The target is an alphaproteobacterial alkaline proteinase inhibitor/outer membrane lipoprotein Omp19 domain-containing protein.

Target sequence: MRSFQSKPNPKSSRAAIITAALVTALFSMSAEAKPKKPTGLRGGNAAVATPANPAQAWLGQSIWRATSCDKKENFQTFSFTPTPQVEVGSGRKGEGEKLELLRVGTSTEGLIEIETRVCAPVGCNQTVERYKKIGPSQMQEWHFEGRLPEHQPYVLVRDGQAVDGSGPGRLFNRCTN

Starting minibinder: MNIEALMGRLMGRSLTKEEFLEVVEEFLKDVDPDDPEDVELFKIAVLIQGPEFDISPEYLDDYINSYLYN

This is the structural model for those sequences.
Amino acid sequence: MRSFQSKPNPKSSRAAIITAALVTALFSMSAEAKPKKPTGLRGGNAAVATPANPAQAWLGQSIWRATSCDKKENFQTFSFTPTPQVEVGSGRKGEGEKLELLRVGTSTEGLIEIETRVCAPVGCNQTVERYKKIGPSQMQEWHFEGRLPEHQPYVLVRDGQAVDGSGPGRLFNRCTN
Amino acid sequence: MNIEALMGRLMGRSLTKEEFLEVVEEFLKDVDPDDPEDVELFKIAVLIQGPEFDISPEYLDDYINSYLYN
């Protein structure tokens, strides 16, 4: 595959941030950071799948793209071993920003729910994001909420709509590339 | 300063380094230098995002302070 970036979005991975990560919630109760099974999987011994986590299974090791699988724009990629993280970007996989993935779960309304964190010396931006499953390989940004240190939460997407009125949350497609 | 608007610009777009700095400059005009919480919130938001654009936190902090306090 020849990489040709004549006018792709510049090296800004932030375009995908809204879509990559936003989870606040009680999911941590159901997703222990590390299963205590003798065959533990995270940092563990024998490679056995972690206990069933429907949201984690849904997100998989897939590349999620906001435009289409044929365009390498606005991607996010979830990885759960050795440590949970999400990579977000607007170009090639591997060249995006890696965010800590604090939690992955399902909300009480059945939405995929994730929580991420990115830190700098001054503090961390911690987000909660929910996705609505639209089809077997498709999900839509349904909620995006973030929190900066000692500040009230800010909301960018609520009930599937951008709060600034620019339209519905982005639609992400599961891709093989 | 309107944090939702700022974070919407920073997190909802593919920005170049130049565009990032334009957003910083635009929102700096709305920061109240006499309100320490407003200044701190702005700095936290911008300084957390700056490393993505290969801009040092020290440079951004100096830039912001120079604008607000001369």

Every structure and binding outcome below was predicted by computation, and none was measured.

Trial 1 made G12F/R13E in the binder loop after helix 1, where neither residue had a steady target contact. Predicted affinity was far lower than that of the starting design, which remained the parent. The variant could not be placed reliably, so contacts offer no explanation, although losing glycine's flexibility or reversing the neighbouring charge may have upset the loop.

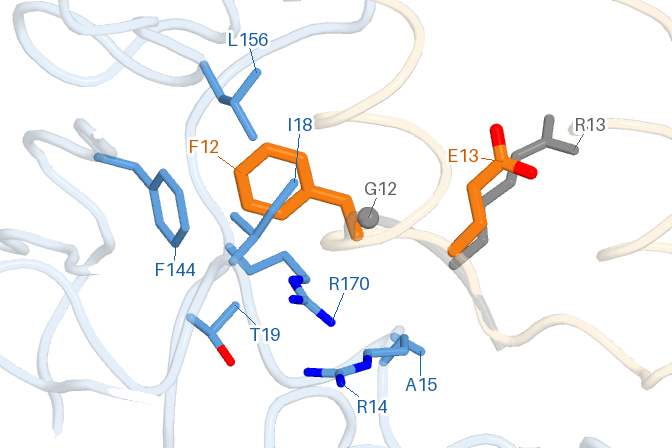
G12F/R13E laid onto the parent's pose near target R14, I18 and R170, with old side chains gray, new ones orange and target residues blue. In every panel, a dashed line is a polar contact in that particular model; a bond that most other predictions lack is treated as absent in the text.

Trial 2 put L41T/E52Q/F53K into helix 3. L41 had rested on target H151 and F53 on target S12, while E52 formed a salt bridge with target R14 but lay near the target's like-charged E97. The variant outperformed the parent in silico and replaced it. In a shifted pose, T41 hydrogen-bonded to H151, Q52 lay against E97, and K53 formed a salt bridge with that glutamate. Exchanging repulsion for attraction at E97 is a plausible reason, though no edit was tested alone.

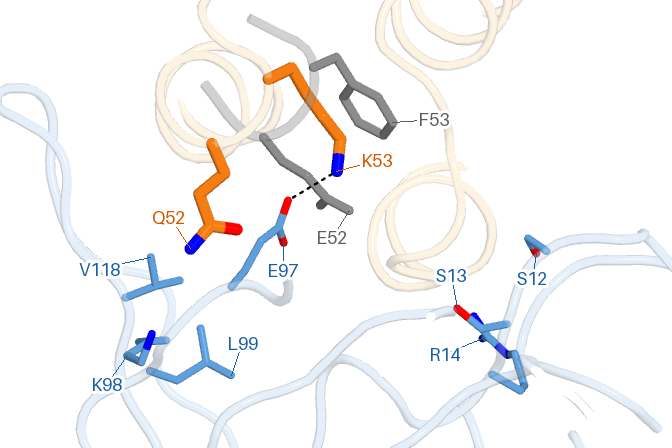
E52Q/F53K with target S12, R14 and E97.

Trial 3 combined S14F/P57E. Loop residue S14 had grazed target S90, and P57 in helix 4 had no lasting contact. Predicted affinity was far higher, and both edits were carried forward. As the pose adjusted, F14 covered target V88, G89, S90 and E97 and made a backbone hydrogen bond to target N74. E57 met target P121, and binder I48 gained target V122 and P149. The ring probably buried surface that serine could not reach, but its share of the gain was not isolated.

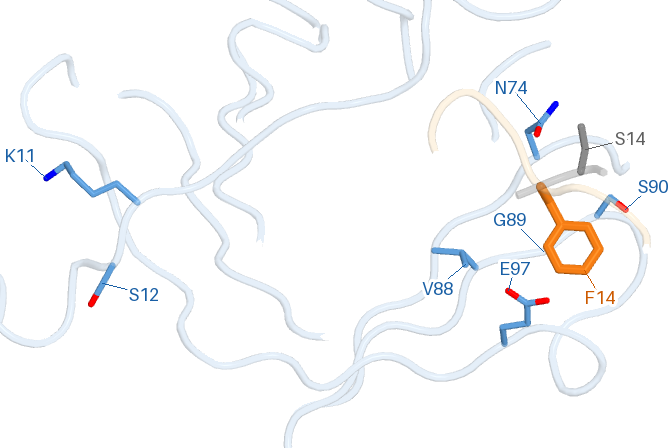
S14F with target N74, V88, G89, S90 and E97.

Trial 4 was the single edit M11E, at a helix 1 residue that leaned on target F144. It underperformed the parent in silico. E11 still reached F144 and added target L156, but the pose moved and binder F14 lost its bond to target N74. A carboxylate probably pays more than methionine to shed water beside these hydrophobic residues.

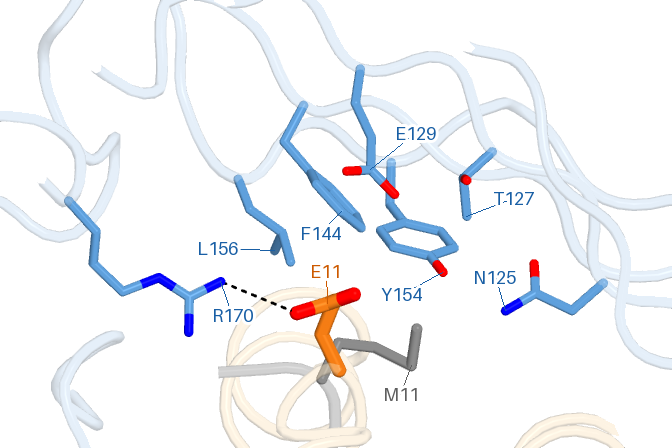
M11E with target F144, Y154 and L156.

Trial 5 introduced R13Q/A45L/I48S. R13 had brushed target N74 and R170. In helix 3, A45 grazed target L148, and I48 nestled among target V118, V122, G123, C124, N125 and P149. Predicted affinity was far lower. The binder took a different pose, with Q13 bonded backbone to backbone with target A16, L45 against L148, and S48 only skimming the target. Losing isoleucine's hydrophobic bulk is a likely cause, though the other edits may have contributed.

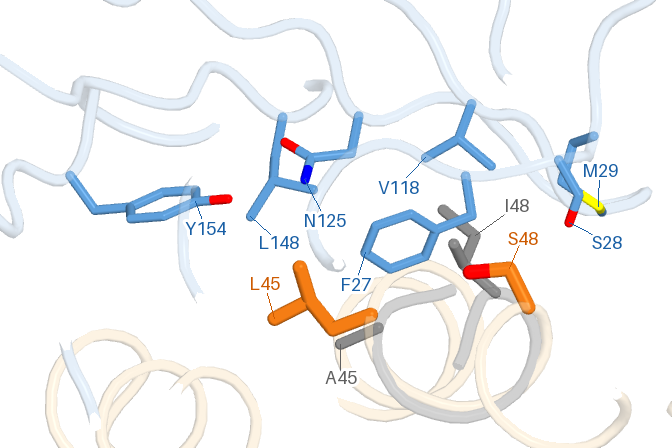
A45L/I48S, with the parent laid onto the new pose, near target V118, N125 and L148.

Trial 6 made I3E/M7V in helix 1, where both old residues touched target L148 and M7 also touched target Y154. The variant underperformed the parent by a wide margin in silico and gave no dependable pose. Adding a charge and shortening a side chain may have spoiled this hydrophobic face, and valine also suits a helix less well than methionine.

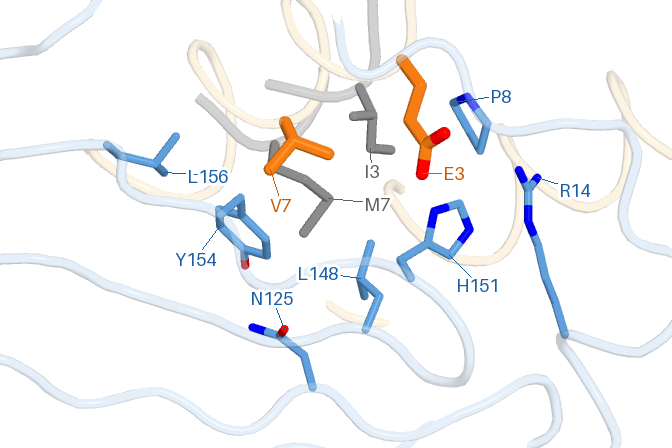
I3E/M7V with target L148, H151 and Y154.

Trial 7 tested E4G/L47V/Q49M. E4 in helix 1 had lain against target Y154, while in helix 3 L47 met target V122 and Q49 grazed target N125. Predicted affinity came out lower. G4 scarcely reached Y154, V47 kept V122, and M49 found target V118, while binder I48 lost N125. Glycine may have cost both packing and helix stability, but its effect cannot be separated from the others.

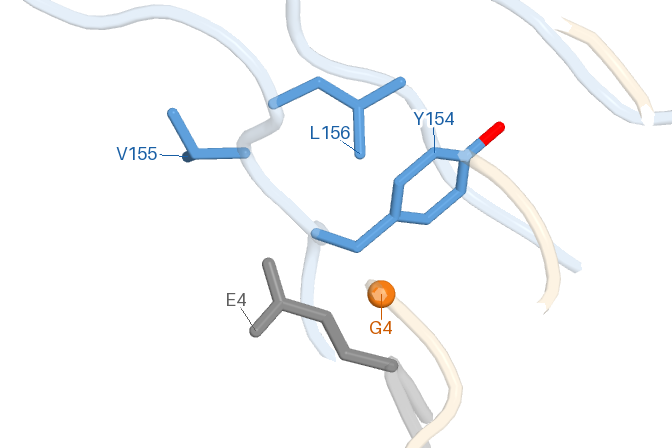
E4G with target Y154, V155 and L156.

Trial 8 paired F14N/Q52Y. F14 had covered the target patch around V88 and G89, and Q52 had touched target E97 and V118 while hydrogen-bonding to the backbone of target K98. In silico, the pair underperformed the parent. N14 retained only target S90, Y52 had no steady partner, and binder K53 lost its salt bridge. Asparagine was probably too small to replace the ring, and tyrosine may have fitted poorly where glutamine sat.

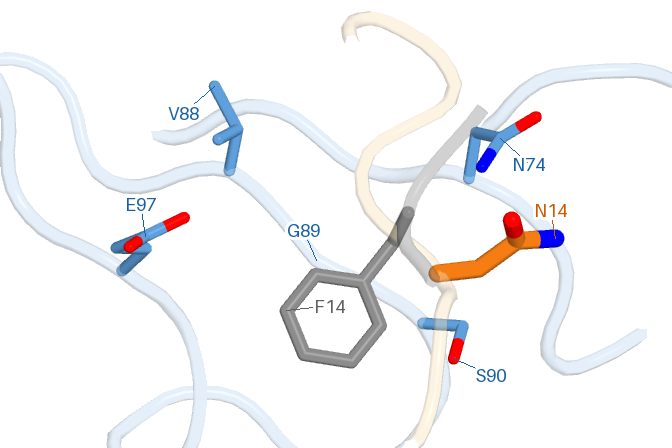
F14N with target V88, G89, S90 and E97.

Trial 9 made E4A/E19D/E57G. E4 had contacted target Y154 and E57 target P121, whereas E19 in helix 2 had no regular contact. The result was a lower predicted affinity. A4 only brushed Y154 and its neighbours, and neither D19 nor G57 engaged the target. Alanine favors helices, so if position 4 contributed both here and with glycine, lost side-chain reach is the simpler shared explanation.

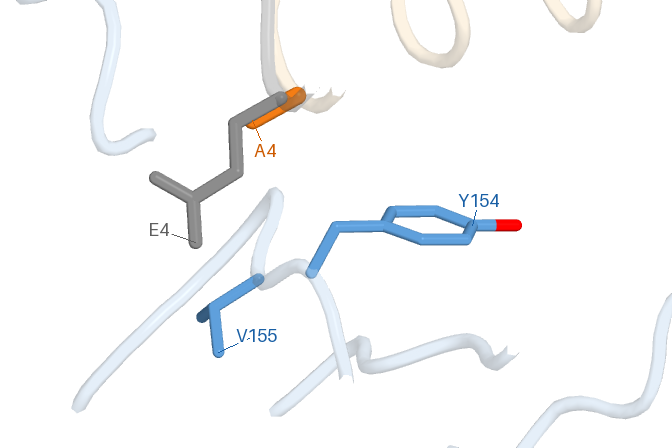
E4A, with the parent laid onto the new pose, beside target Y154 and V155.

Trial 10 brought together E4D/G8S/Q49S. E4 had rested on target Y154, while G8 in helix 1 and Q49 lightly touched target L156 and N125, respectively. Predicted affinity fell far below the parent's. No trustworthy pose emerged to explain it. Aspartate's shorter reach, crowding at position 8 and weakened helices are all possible causes.

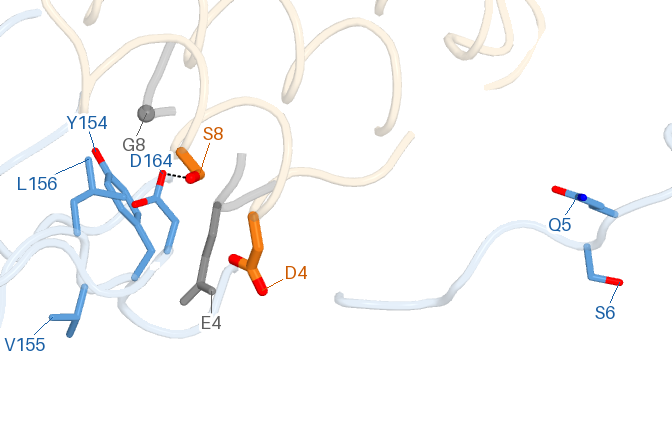
E4D/G8S with target Y154, L156 and D164.

Trial 11 placed A5Y/G8E in helix 1. A5 had no steady contact, and G8 just reached target L156. This variant heavily underperformed the parent in silico. Y5 found no partner, while E8 hydrogen-bonded to the backbone of target D164, close to that residue's negative charge. Binder I3 came away from target L148. Repulsion and added bulk at position 8 may have outweighed the new bond.

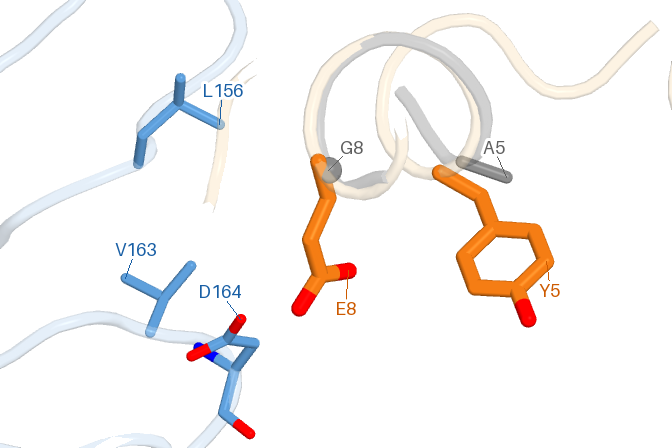
A5Y/G8E, with the parent laid onto the new pose, near target L156, V163 and D164.

Trial 12 tried F14H/I44Y. F14 had lain across target V88, G89, S90 and E97, and I44 in helix 3 against target L148 and P149. Predicted affinity was essentially unchanged, and the parent was kept. H14 lost V88 but hydrogen-bonded to S90 and E97, while Y44 retained isoleucine's partners and added target V122 and H151. Both rings may be acceptable substitutes, or a gain from one may have hidden a loss from the other.

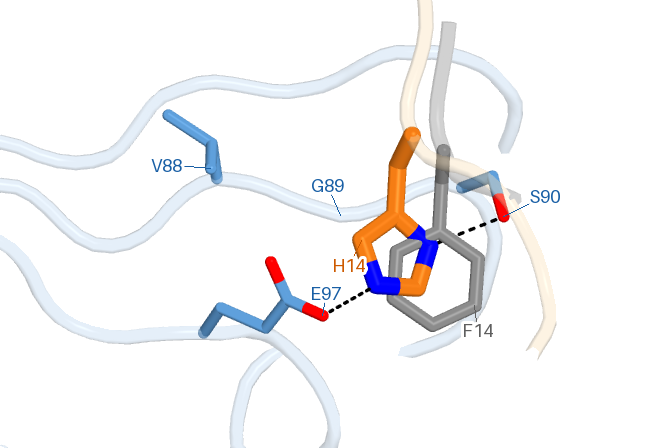
F14H, with the parent laid onto the new pose, beside target V88, G89, S90 and E97.

Trial 13 made I48V/Q52M. I48 had occupied the target site lined by V118, V122 to N125 and P149, and Q52 had touched target E97 and V118 and bonded to the target's K98 backbone. Predicted affinity was much lower. V48 made only glancing contacts, M52 kept E97 without the backbone bond, and binder K53 lost its salt bridge. Valine may be too short for this site, and methionine lacks glutamine's hydrogen-bonding amide.

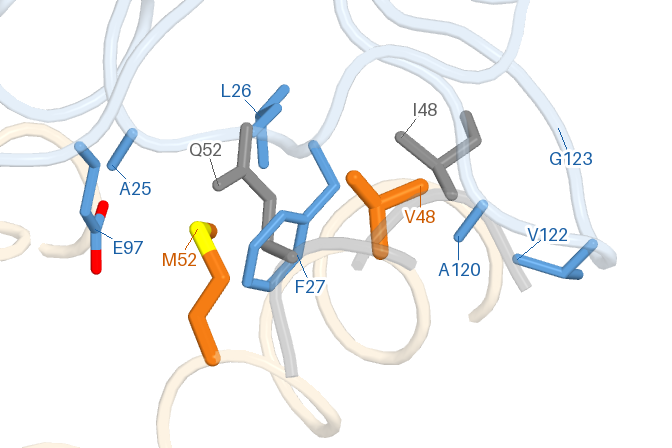
I48V/Q52M with target E97, A120, V122 and G123.

Trial 14 introduced F14D/E57Y, replacing the ring that lay over target V88, G89, S90 and E97 and the glutamate beside target P121. The variant greatly underperformed the parent in silico. D14 hydrogen-bonded to target S12 and S90 but lost the ring's packing, and Y57 made no lasting contact. An acid near target E97 was probably unfavorable, although the tyrosine may also have mattered.

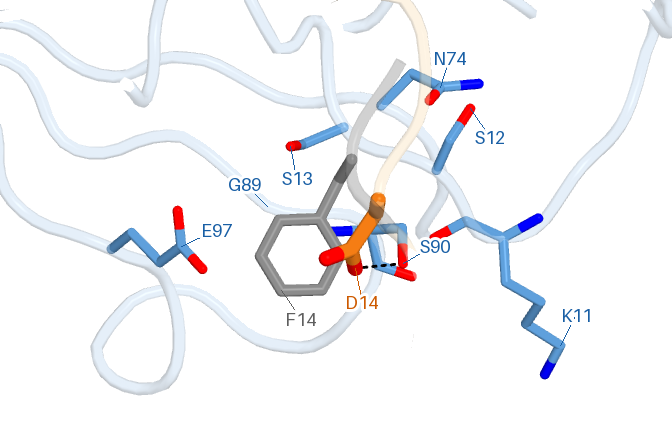
F14D with target S12, G89, S90 and E97.

Trial 15 was P51A alone, at a helix 3 position with no steady target contact. Predicted affinity was higher, and this variant became the parent. A51 settled against target A120. With the accompanying shift, binder M11 gained target Y154, A45 gained target L148, and Q49 hydrogen-bonded to target N125, while E57 left target P121. Alanine restores the backbone NH that proline lacks, so a more regular helix may have helped along with the new packing.

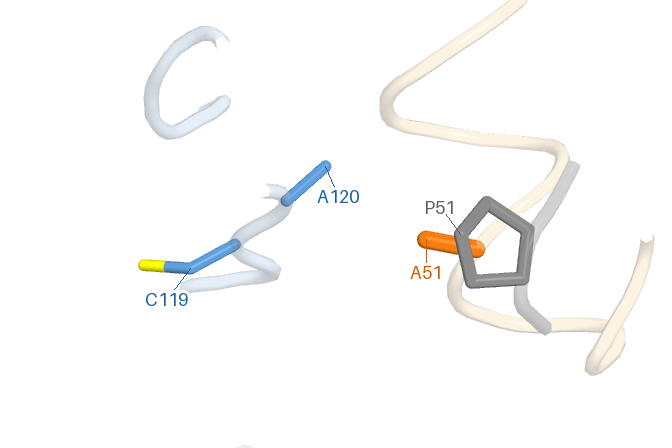
P51A with target C119 and A120.

Trial 16 combined A5F/L47P/K53N. A5 had no regular partner, L47 rested on target V122, and K53 formed the salt bridge with target E97. Against the new parent, predicted affinity was far lower. F5 stayed unengaged, P47 only skimmed target A120 and V122, and N53 hardly reached E97. Proline probably distorted helix 3, and the missing charge pair could have added to the cost.

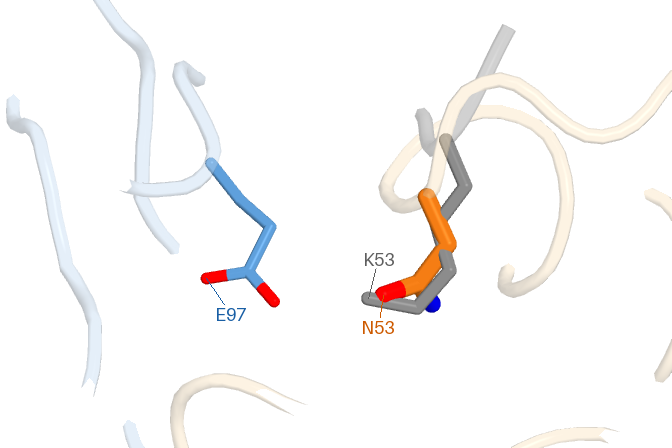
K53N with target E97.

Trial 17 made N2S/A5I/R13H. N2 and A5, near the binder's N-terminus, had no steady contacts, and R13 brushed target I17, N74 and R170. The variant performed about level with the parent in silico and was not carried forward. S2 and I5 remained unengaged and H13 made only light contacts, suggesting that these side chains contributed little to the interface.

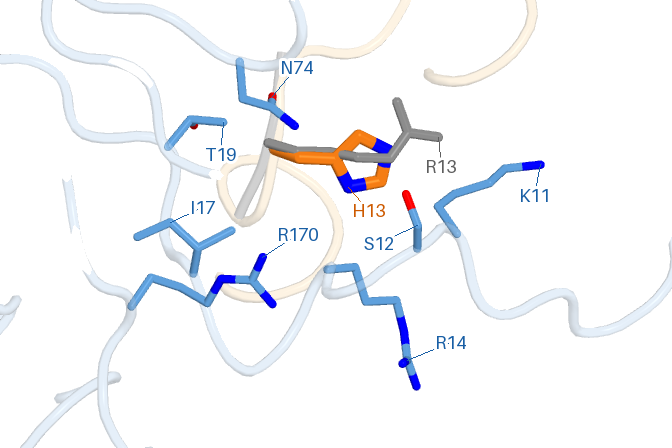
R13H with target S12, I17, T19, N74 and R170.

Trial 18 put T41Y/I48Y into helix 3. T41 had touched target H151, and I48 had sat among target V118, V122 to N125 and P149. The variant underperformed the parent by a large margin in silico. Y41 kept H151 and bonded to the backbone of target Q152. Y48 held V118 and N125 but exchanged its other partners for target A120 and L148, while binder I3 and F14 lost contacts. The larger rings may have pushed the binder out of position.

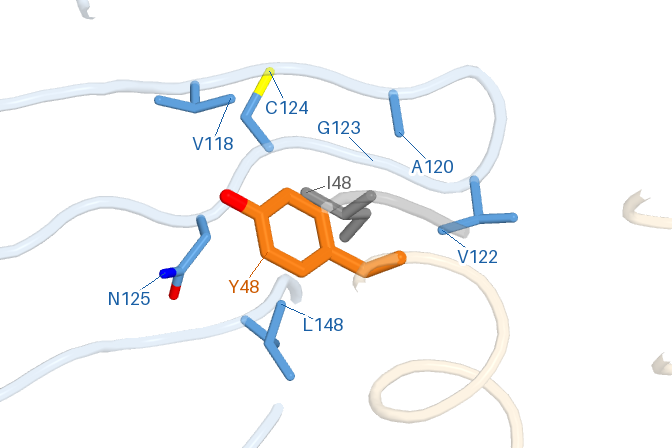
I48Y with target V118, A120, V122, N125 and L148.

The best design overall came from trial 15 and carried S14F/L41T/P51A/E52Q/F53K/P57E. Its predicted affinity was far higher than the starting design's, and its interface was modelled with confidence.

Final sequence: MNIEALMGRLMGRFLTKEEFLEVVEEFLKDVDPDDPEDVETFKIAVLIQGAQKDISEEYLDDYINSYLYN

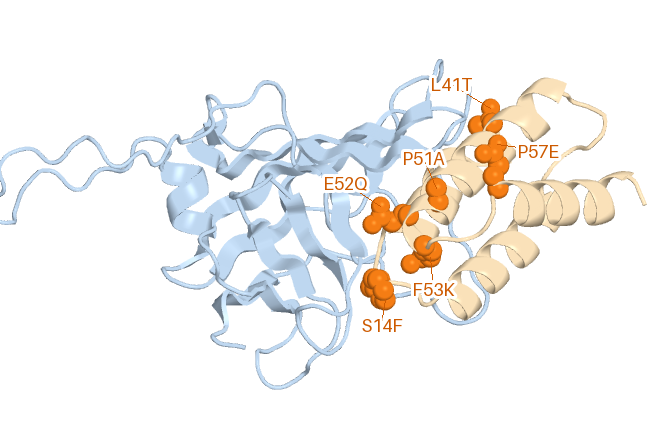
The whole final complex, with the target pale blue, the binder pale orange and side chains that differ from the start as orange spheres.

The predictions favor a binder that lays a well-fitted hydrophobic face of helix 3 against the target. I48 sits at its center, on target V118, V122 to N125 and P149. Every variant with serine, valine or tyrosine there had far lower predicted affinity, though each carried other edits. Around it, binder I44 and A45 meet target L148, L47 meets target V122, and A51 meets target A120. Helix 1 extends this face with I3, M7 and M11 over target F144, L148 and Y154, and position 4 appears to need a side chain long enough to reach Y154. Single edits support alanine over proline at 51 and methionine over glutamate at 11.

Near target E97, the predictions favor a neutral amide at binder position 52, a positive charge at 53, and a ring at 14 to cover the surface around target G89, with histidine a possible alternative to phenylalanine. Binder T41 touches target H151, and Q49 hydrogen-bonds to target N125. Glycine appears the safest choice at binder positions 8 and 12, the latter pairing its backbone with target I17 and I18 in the final model. The predictions argue against acids at binder positions 3, 8, 11, 14 and 52, proline within helix 3, and shrinking or enlarging I48.